# Fitting a minibinder to a charged helical surface

A site that mixes charged side chains with small nonpolar ones poses an awkward chemical problem. Covering the nonpolar surface also pulls water away from nearby charges, and a binder has to repay that cost. Here the site is a largely helical face of the CATRA-Associated Small Protein domain-containing protein from *Amycolatopsis rifamycinica*, and the binder has 82 residues. All complexes are computed models, and all outcomes are predictions rather than measurements.

Target sequence: MFQDDADTRRIREAAGTVLADVLGWSTTPQHWNRIADLVTAIERAADRADTGAFDAAVADLELAVPVRSNRIERSARERGGIDDDLRERVNSLQHRIEGVADEENADDHSGESHR

Starting binder: PSLYEVRQLFIELVKGISDYGDIEFMIRLRRYVMERMKEDVEEMSEEEAIERIMEIMREYLRENGEEEKAEILEEAFRRRAA

A model of the two together, with the target as the first chain:
Amino acid sequence: MFQDDADTRRIREAAGTVLADVLGWSTTPQHWNRIADLVTAIERAADRADTGAFDAAVADLELAVPVRSNRIERSARERGGIDDDLRERVNSLQHRIEGVADEENADDHSGESHR
Amino acid sequence: PSLYEVRQLFIELVKGISDYGDIEFMIRLRRYVMERMKEDVEEMSEEEAIERIMEIMREYLRENGEEEKAEILEEAFRRRAA
Repeated sequence: MFQDDADTRRIREAAGTVLADVLGWSTTPQHWNRIADLVTAIERAADRADTGAFDAAVADLELAVPVRSNRIERSARERGGIDDDLRERVNSLQHRIEGVADEENADDHSGESHR
Repeated sequence: PSLYEVRQLFIELVKGISDYGDIEFMIRLRRYVMERMKEDVEEMSEEEAIERIMEIMREYLRENGEEEKAEILEEAFRRRAA
């Protein structure tokens, strides 16, 4: 890795994207347990400012996207959306990640990059 | 390539083979590959890195009795590397 600033920004953007996607996923309770564990790993990496662990956990979550098997005439695995507790954790994590990005963007101030 | 670029290469290789494996398998495979690629990747070309990723993936799959998946991955790699 030769540009920490660029790679760090890309990793945080990937995290924001996959975390937003998670809010719309539909899958089984077992799979949601795995997703929750991955969200925990991201939270812990962010708490420690451990960029390597953060990147790894985000990549794992990107791989965790629910695979759409062939439609089964009934939901054999009780597919459902994200529960309220995990949704709050994901929303909170998105806010934390955006807060860090805002601080870095403030250092790279430009007239149009106030968002 | 950087370590970030290696993880992106891995994800692209696996996504090109839809329905390849379940989440637990893919996570373990990615972890295995990344640990074996750590410091040497910066001195590799992108093509060398892809080839190394495929070699490591094949080794893992063979050790876990997934030879058919290893052949599928190798075929996808050949198409990409052409």

Each step changes the baseline, meaning the best binder so far, and is compared with it.

## Step 1: Tyrosines in place of Asp19, Arg30 and Glu42

Arg30, on the binder's second helix, lies against target Ala59 and Leu63 and forms a salt bridge with Asp60. The other two are loop residues without lasting contacts. With three tyrosines, the binder is expected to bind less tightly, so the baseline stays. No reliable pose emerges. The lost salt bridge is a plausible cause, but it is not tested alone.

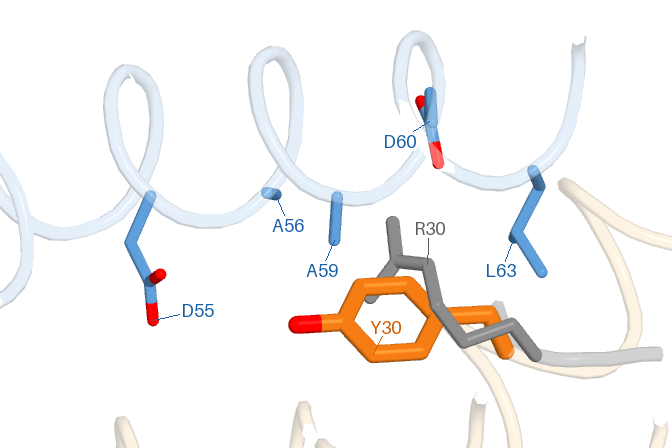
Tyrosine (orange) in place of binder Arg30 (gray), with target Ala59, Asp60 and Leu63 in blue. Dashes in these pictures mark polar contacts in a single prediction; the text follows the consensus of the predictions, so the two can differ.

## Step 2: Asparagine in place of Ile27

Ile27, also on helix 2, rests against target Asp60. If the binder takes on asparagine, its predicted engagement is severely impaired, and the model cannot place it confidently. A polar amide probably makes a poor substitute for isoleucine's hydrocarbon bulk.

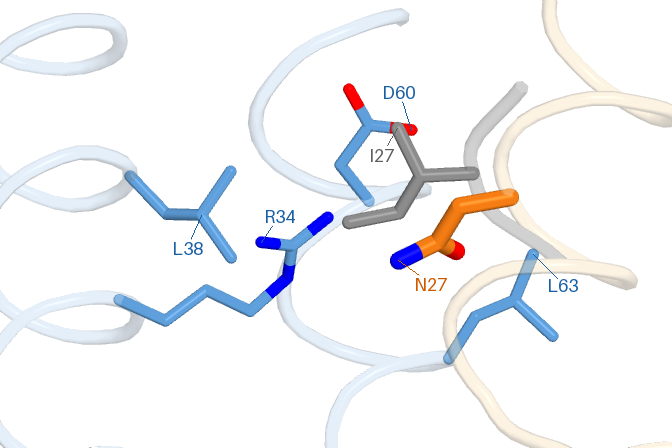
Asparagine in place of binder Ile27, near target Leu38, Asp60 and Leu63.

## Step 3: Glutamate in place of Tyr20

Tyr20 begins helix 2 and has no consistent partner. In the glutamate variant, predicted recognition of the target is improved over the baseline, and the change is kept. Glu20 meets target His31 and pairs with Arg79, suggesting that it exploits a positive charge the tyrosine leaves unused.

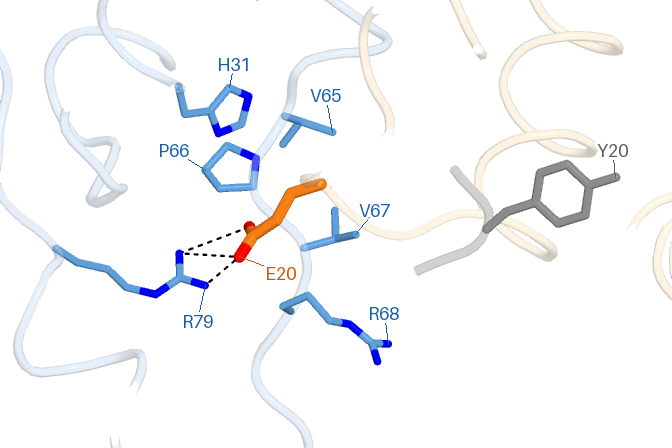
Glutamate in place of binder Tyr20, near target His31 and Arg79, with the old binder overlaid on the new pose.

## Step 4: Lysine in place of Met26, leucine in place of Arg30, glutamate in place of Asp40

Met26, on helix 2, grazes target Leu63, while loop residue Asp40 has no partner. Arg30 contacts target Ala59, Leu63 and Asp60 and hydrogen-bonds to the Ala56 backbone. Modelled binding with these changes worsens. Lys26 and Leu30 both lean on target Leu63, but position 30 loses its other contacts, and binder Ile27 leaves target Leu38. Removing the charge opposite Asp60 may be the costly part.

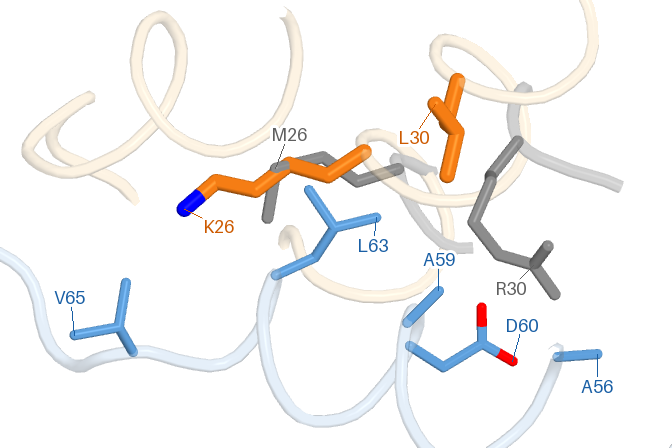
Leucine in place of binder Arg30 and lysine in place of Met26, near target Asp60 and Leu63.

## Step 5: Asparagine in place of Lys15

Lys15, on helix 1, only brushes target Val65. With asparagine, the binder is expected to bind much less tightly, and no dependable complex is found. So faint a contact does not explain so large a loss. Asparagine's low preference for helices may contribute.

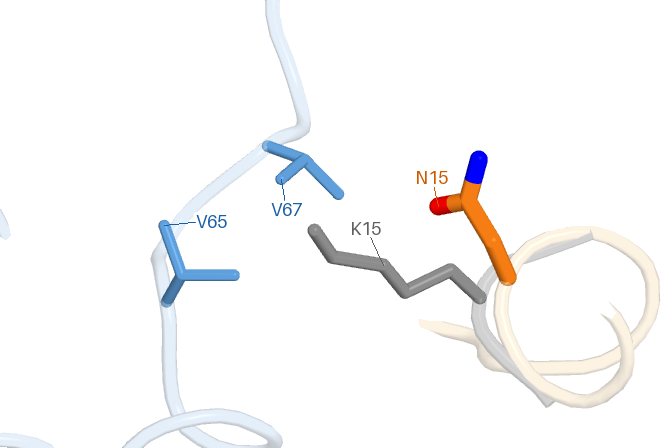
Asparagine in place of binder Lys15, overlaid on the earlier pose beside target Val65 and Val67.

## Step 6: Aspartate in place of Glu5, tyrosine in place of Phe10, tryptophan in place of Glu24

On helix 1, Glu5 skims target Arg10 and Phe10 sits against target Leu63. On helix 2, Glu24 forms a salt bridge with target Arg34. If the binder takes on all three changes, engagement is predicted to be impaired. Asp5 and Tyr10 keep the old contacts, while Trp24 lies across target Arg34 and Leu38 without a charge pair. That loss could be responsible, as could a new hydroxyl near nonpolar Leu63.

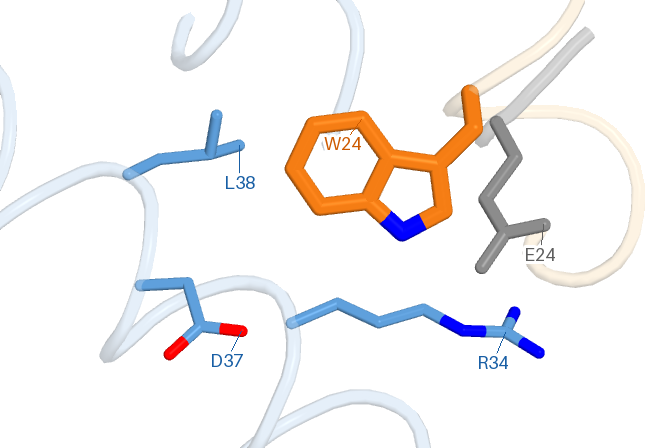
Tryptophan in place of binder Glu24, near target Arg34, Asp37 and Leu38.

## Step 7: Lysine in place of Met26

Met26 makes only glancing contact with target Leu63. In the lysine variant, computed recognition is better than in the baseline, and Lys26 is carried forward. It settles against Leu63, and binder Ile23 gains contact with target His31. Lysine's four methylene groups can probably pack while its charged tip stays in water. The result also points to the other changes as the trouble in step 4.

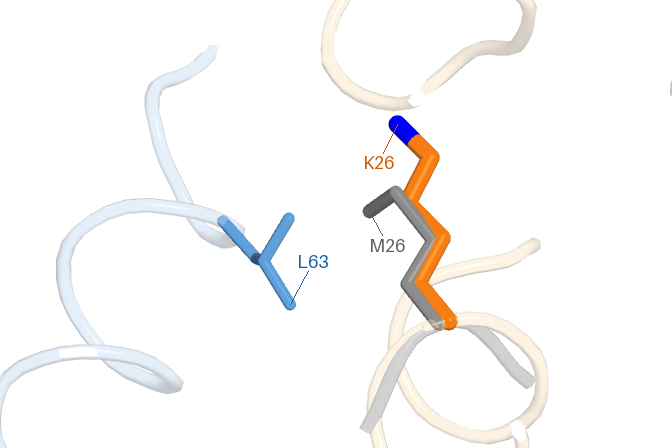
Lysine in place of binder Met26, beside target Leu63.

## Step 8: Arginine in place of Glu20

Glu20 now hydrogen-bonds to target Thr27, touches His31 and Pro66, and pairs with Arg79. Predicted binding with arginine worsens sharply. Arg20 finds no lasting partner. Binder Tyr4 and Ile23 also lose contact with target Ile11 and Leu63, respectively, although binder Arg30 gains a hydrogen bond. Repulsion from target Arg79 would explain the order at this position: negative ahead of neutral, and positive heavily penalized.

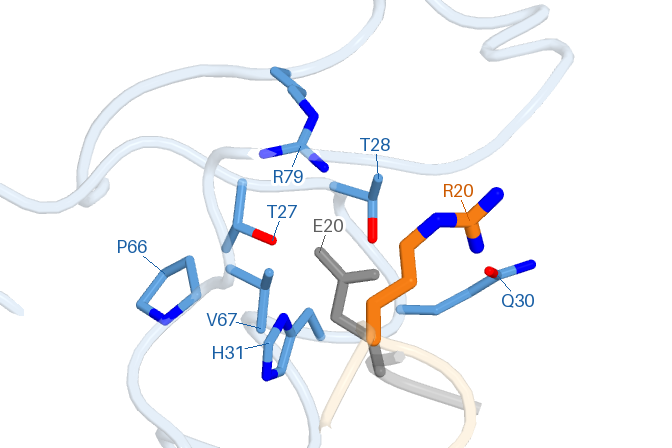
Arginine in place of binder Glu20, with target Thr27, His31, Pro66 and Arg79.

## Step 9: Leucine in place of Arg7, aspartate in place of Glu24, leucine in place of Arg30

All three old residues form salt bridges: Arg7, on helix 1, with target Asp55 and Glu62, Glu24 with target Arg34, and Arg30 with target Asp60. With these changes, the binder is expected to bind far less tightly, and its placement becomes uncertain. Leaving three target acids without their arginines is a likely reason, though no single change can take the blame.

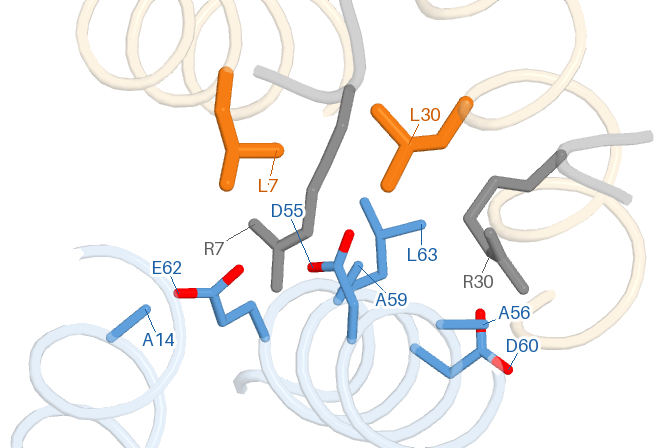
Leucines in place of binder Arg7 and Arg30, near target Asp55, Asp60 and Glu62.

## Step 10: Phenylalanine in place of Arg7

Besides bridging target Asp55 and Glu62, Arg7 lies along target Ala59. If the binder takes on phenylalanine, modelled engagement is greatly impaired, with no convincing pose. A ring supplies bulk but neither charge nor hydrogen-bond donors, which this acidic patch appears to need.

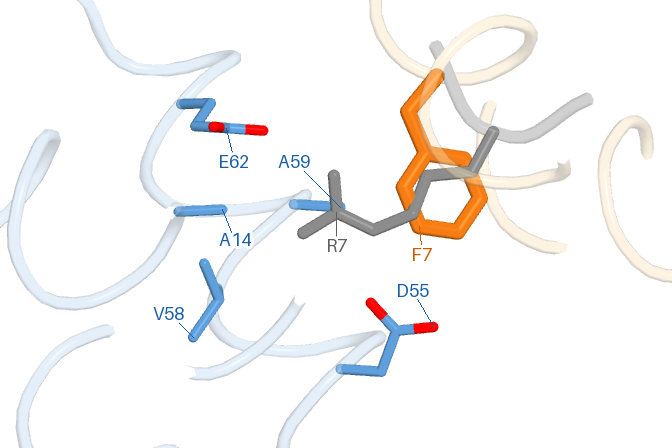
Phenylalanine in place of binder Arg7, near target Asp55, Ala59 and Glu62.

## Step 11: Phenylalanine in place of Tyr4, aspartate in place of Glu5, leucine in place of Ile23

On helix 1, Tyr4 covers target Arg10 and Ile11, and Glu5 just reaches Arg10. On helix 2, Ile23 touches target His31, Leu63 and Ala64. In this variant, predicted recognition is improved, and all three changes join the baseline.

Phe4 keeps the ring's contacts, Asp5 forms a salt bridge with target Arg10, and Leu23 adds target Arg34 to its neighbors. The shorter acid and the differently branched hydrocarbon may both fit better, but their contributions cannot be separated. Asp5 also appears in step 6 without this bridge, so its behavior seems to depend on context.

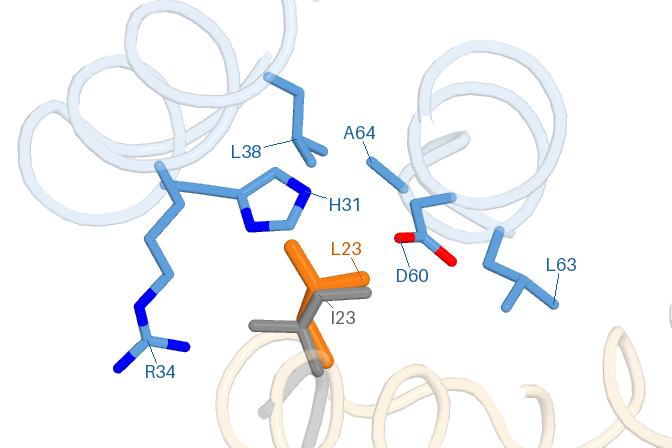
Leucine in place of binder Ile23, among target His31, Arg34, Leu63 and Ala64.

## Step 12: Asparagine in place of Ser45

Ser45 sits in a binder loop away from the target. Computed binding with asparagine roughly holds, and the baseline keeps serine. Asn45 makes no contact either, which probably explains the indifference.

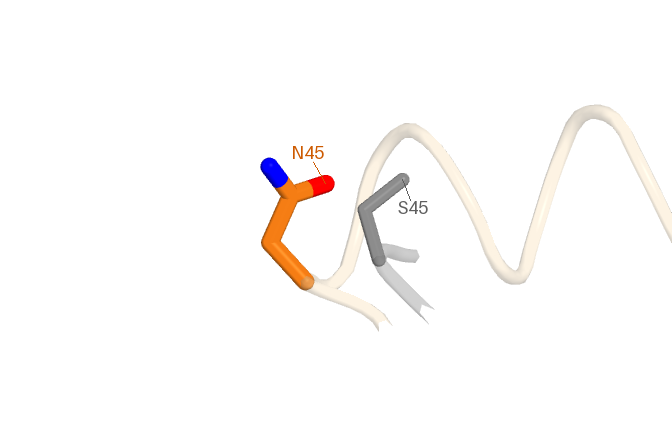
Asparagine in place of binder Ser45, with no target residue close enough to draw.

## Step 13: Asparagine in place of Lys15, proline in place of Asp19, glutamate in place of Asp40

Neither Lys15 nor the two loop aspartates steadily touch the target in this baseline. With these changes, the binder is expected to bind less tightly. Asn15 hydrogen-bonds to the backbone of target Glu62, and binder Val14 and Lys26 gain contacts with target Leu63. However, Glu20 loses target Thr27 and His31, and Leu23 also leaves His31. The binder may have shifted, giving up more than it gains. Asn15 is a suspect after step 5, but proline could also reshape the approach to helix 2.

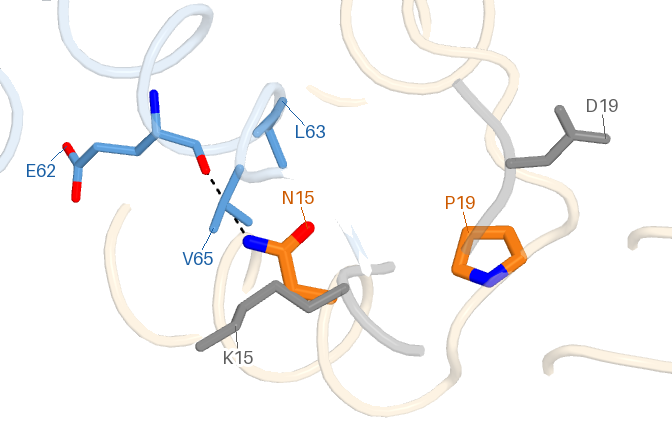
Asparagine in place of binder Lys15 and proline in place of Asp19, with target Glu62, Leu63 and Val65.

## Step 14: Glutamate in place of Gln8

Gln8, on helix 1, lightly touches target Glu62. If the binder takes on glutamate, engagement is predicted to be about preserved, and the change is not adopted. Glu8 puts a negative charge near Glu62, but water may screen the repulsion.

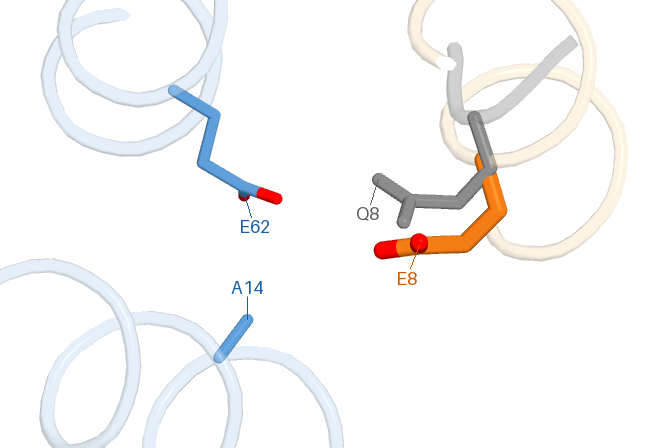
Glutamate in place of binder Gln8, near target Ala14 and Glu62.

## Step 15: Phenylalanine in place of Leu23

Leu23 nestles among target His31, Arg34, Leu63 and Ala64. In the phenylalanine variant, modelled recognition is poorer than in the baseline. The ring misses Leu63, which binder Lys26 and Ile27 now contact. Binder Ile11 loses target Ala59, and Glu20 loses target Thr27 and His31. The larger side chain probably disturbs the seating of both helices.

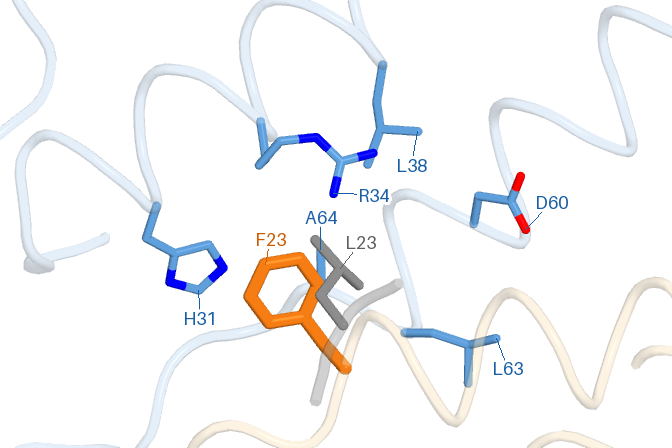
Phenylalanine in place of binder Leu23, with target His31, Arg34, Leu63 and Ala64.

## Step 16: Leucine in place of Ile11

The binder's Ile11, on helix 1, presses against target Ala59, Glu62 and Leu63. Predicted binding with leucine worsens. Leu11 no longer reaches Ala59, and Glu20 slips off target His31, although Lys26 gains contacts with target Leu63. The two side chains are isomers, so the position of the branch likely matters.

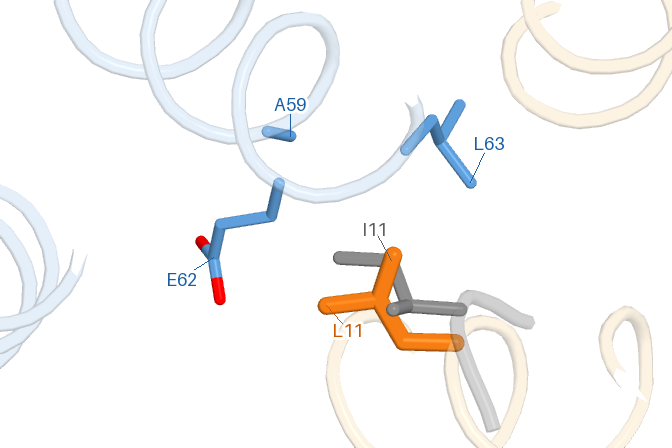
Leucine in place of binder Ile11, near target Ala59, Glu62 and Leu63.

## Step 17: Serine in place of Lys26

In this baseline, Lys26 only skims target Leu63. With serine, the binder is expected to bind less tightly. Ser26 keeps that faint contact, and Glu20 even gains a hydrogen bond to the backbone of target Val67, so the contacts do not explain the result. Lysine's advantage over both serine and methionine may partly reflect its positive charge near an acidic target helix.

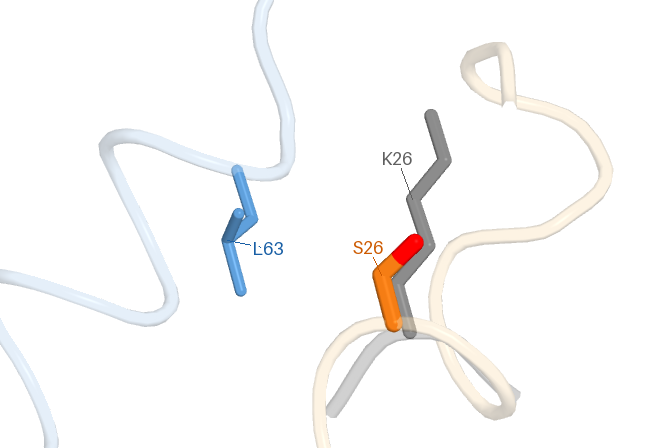
Serine in place of binder Lys26, beside target Leu63.

## Step 18: Lysine in place of Glu12, glycine in place of Glu39, leucine in place of Ile72

These residues lie on helix 1, a loop and helix 4, respectively, and none has a regular target partner. If the binder takes on all three changes, computed engagement is essentially preserved, and the baseline stands. The new residues presumably matter little because they also stay off the target, though Lys26 rests more fully on target Leu63.

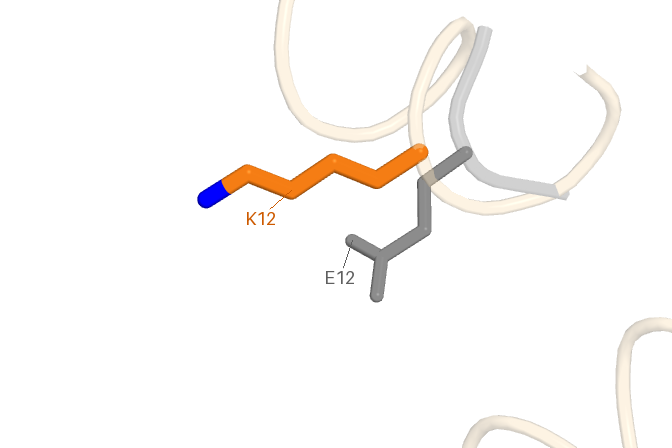
Lysine in place of binder Glu12, with no target residue within drawing range.

## Step 19: Tyrosine in place of Arg7

Arg7 still lies against target Asp55 and Ala59 and bridges Asp55 and Glu62. In the tyrosine variant, predicted recognition is far poorer than in the baseline. Tyr7 retains the packing but neither salt bridge. Elsewhere, Glu20 loses its hydrogen bond to target Thr27, while Lys26 gains one to the backbone of target Leu63. Together with step 10, this suggests that filling the space cannot replace the charge.

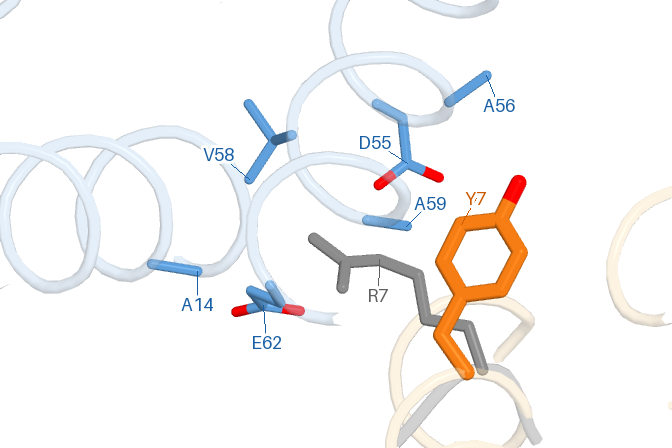
Tyrosine in place of binder Arg7, near target Asp55, Ala59 and Glu62.

## The resulting binder

The best design comes from step 11 and is predicted to bind far better than the starting binder, with a confidently modelled interface. It carries phenylalanine in place of Tyr4, aspartate in place of Glu5, glutamate in place of Tyr20, leucine in place of Ile23 and lysine in place of Met26.

Final binder: PSLFDVRQLFIELVKGISDEGDLEFKIRLRRYVMERMKEDVEEMSEEEAIERIMEIMREYLRENGEEEKAEILEEAFRRRAA

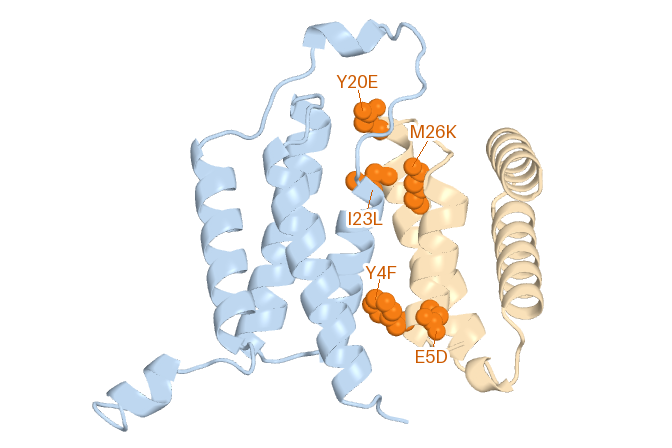
The final complex, with the target pale blue, the binder pale orange and the changed side chains as orange spheres.

## What this target wants from a binder

The predictions favor two helices that answer the target's charges locally. Binder Arg7 pairs with target Asp55 and Glu62, while binder Arg30 and Arg31 pair with target Asp60. The case for Arg7 is strongest, since Arg30 is changed only in combinations and Arg31 is untested. Acids suit the basic patches: Glu20 opposite target Arg79 and, less certainly, Asp5 opposite target Arg10.

Between those charges, the models favor closely fitted nonpolar side chains. Binder Phe10, Ile11 and Leu23 gather around target Leu63, Ile27 rests on target Asp60, and Phe4 covers target Arg10 and Ile11. Lysine is the preferred residue among those tried at binder positions 15 and 26, although contacts say little about why.

The predictions argue against neutral rings at position 7, a positive charge at 20, asparagine at 15 or 27, leucine at 11, phenylalanine at 23 and serine at 26. Changes far from the interface offer no predicted gain.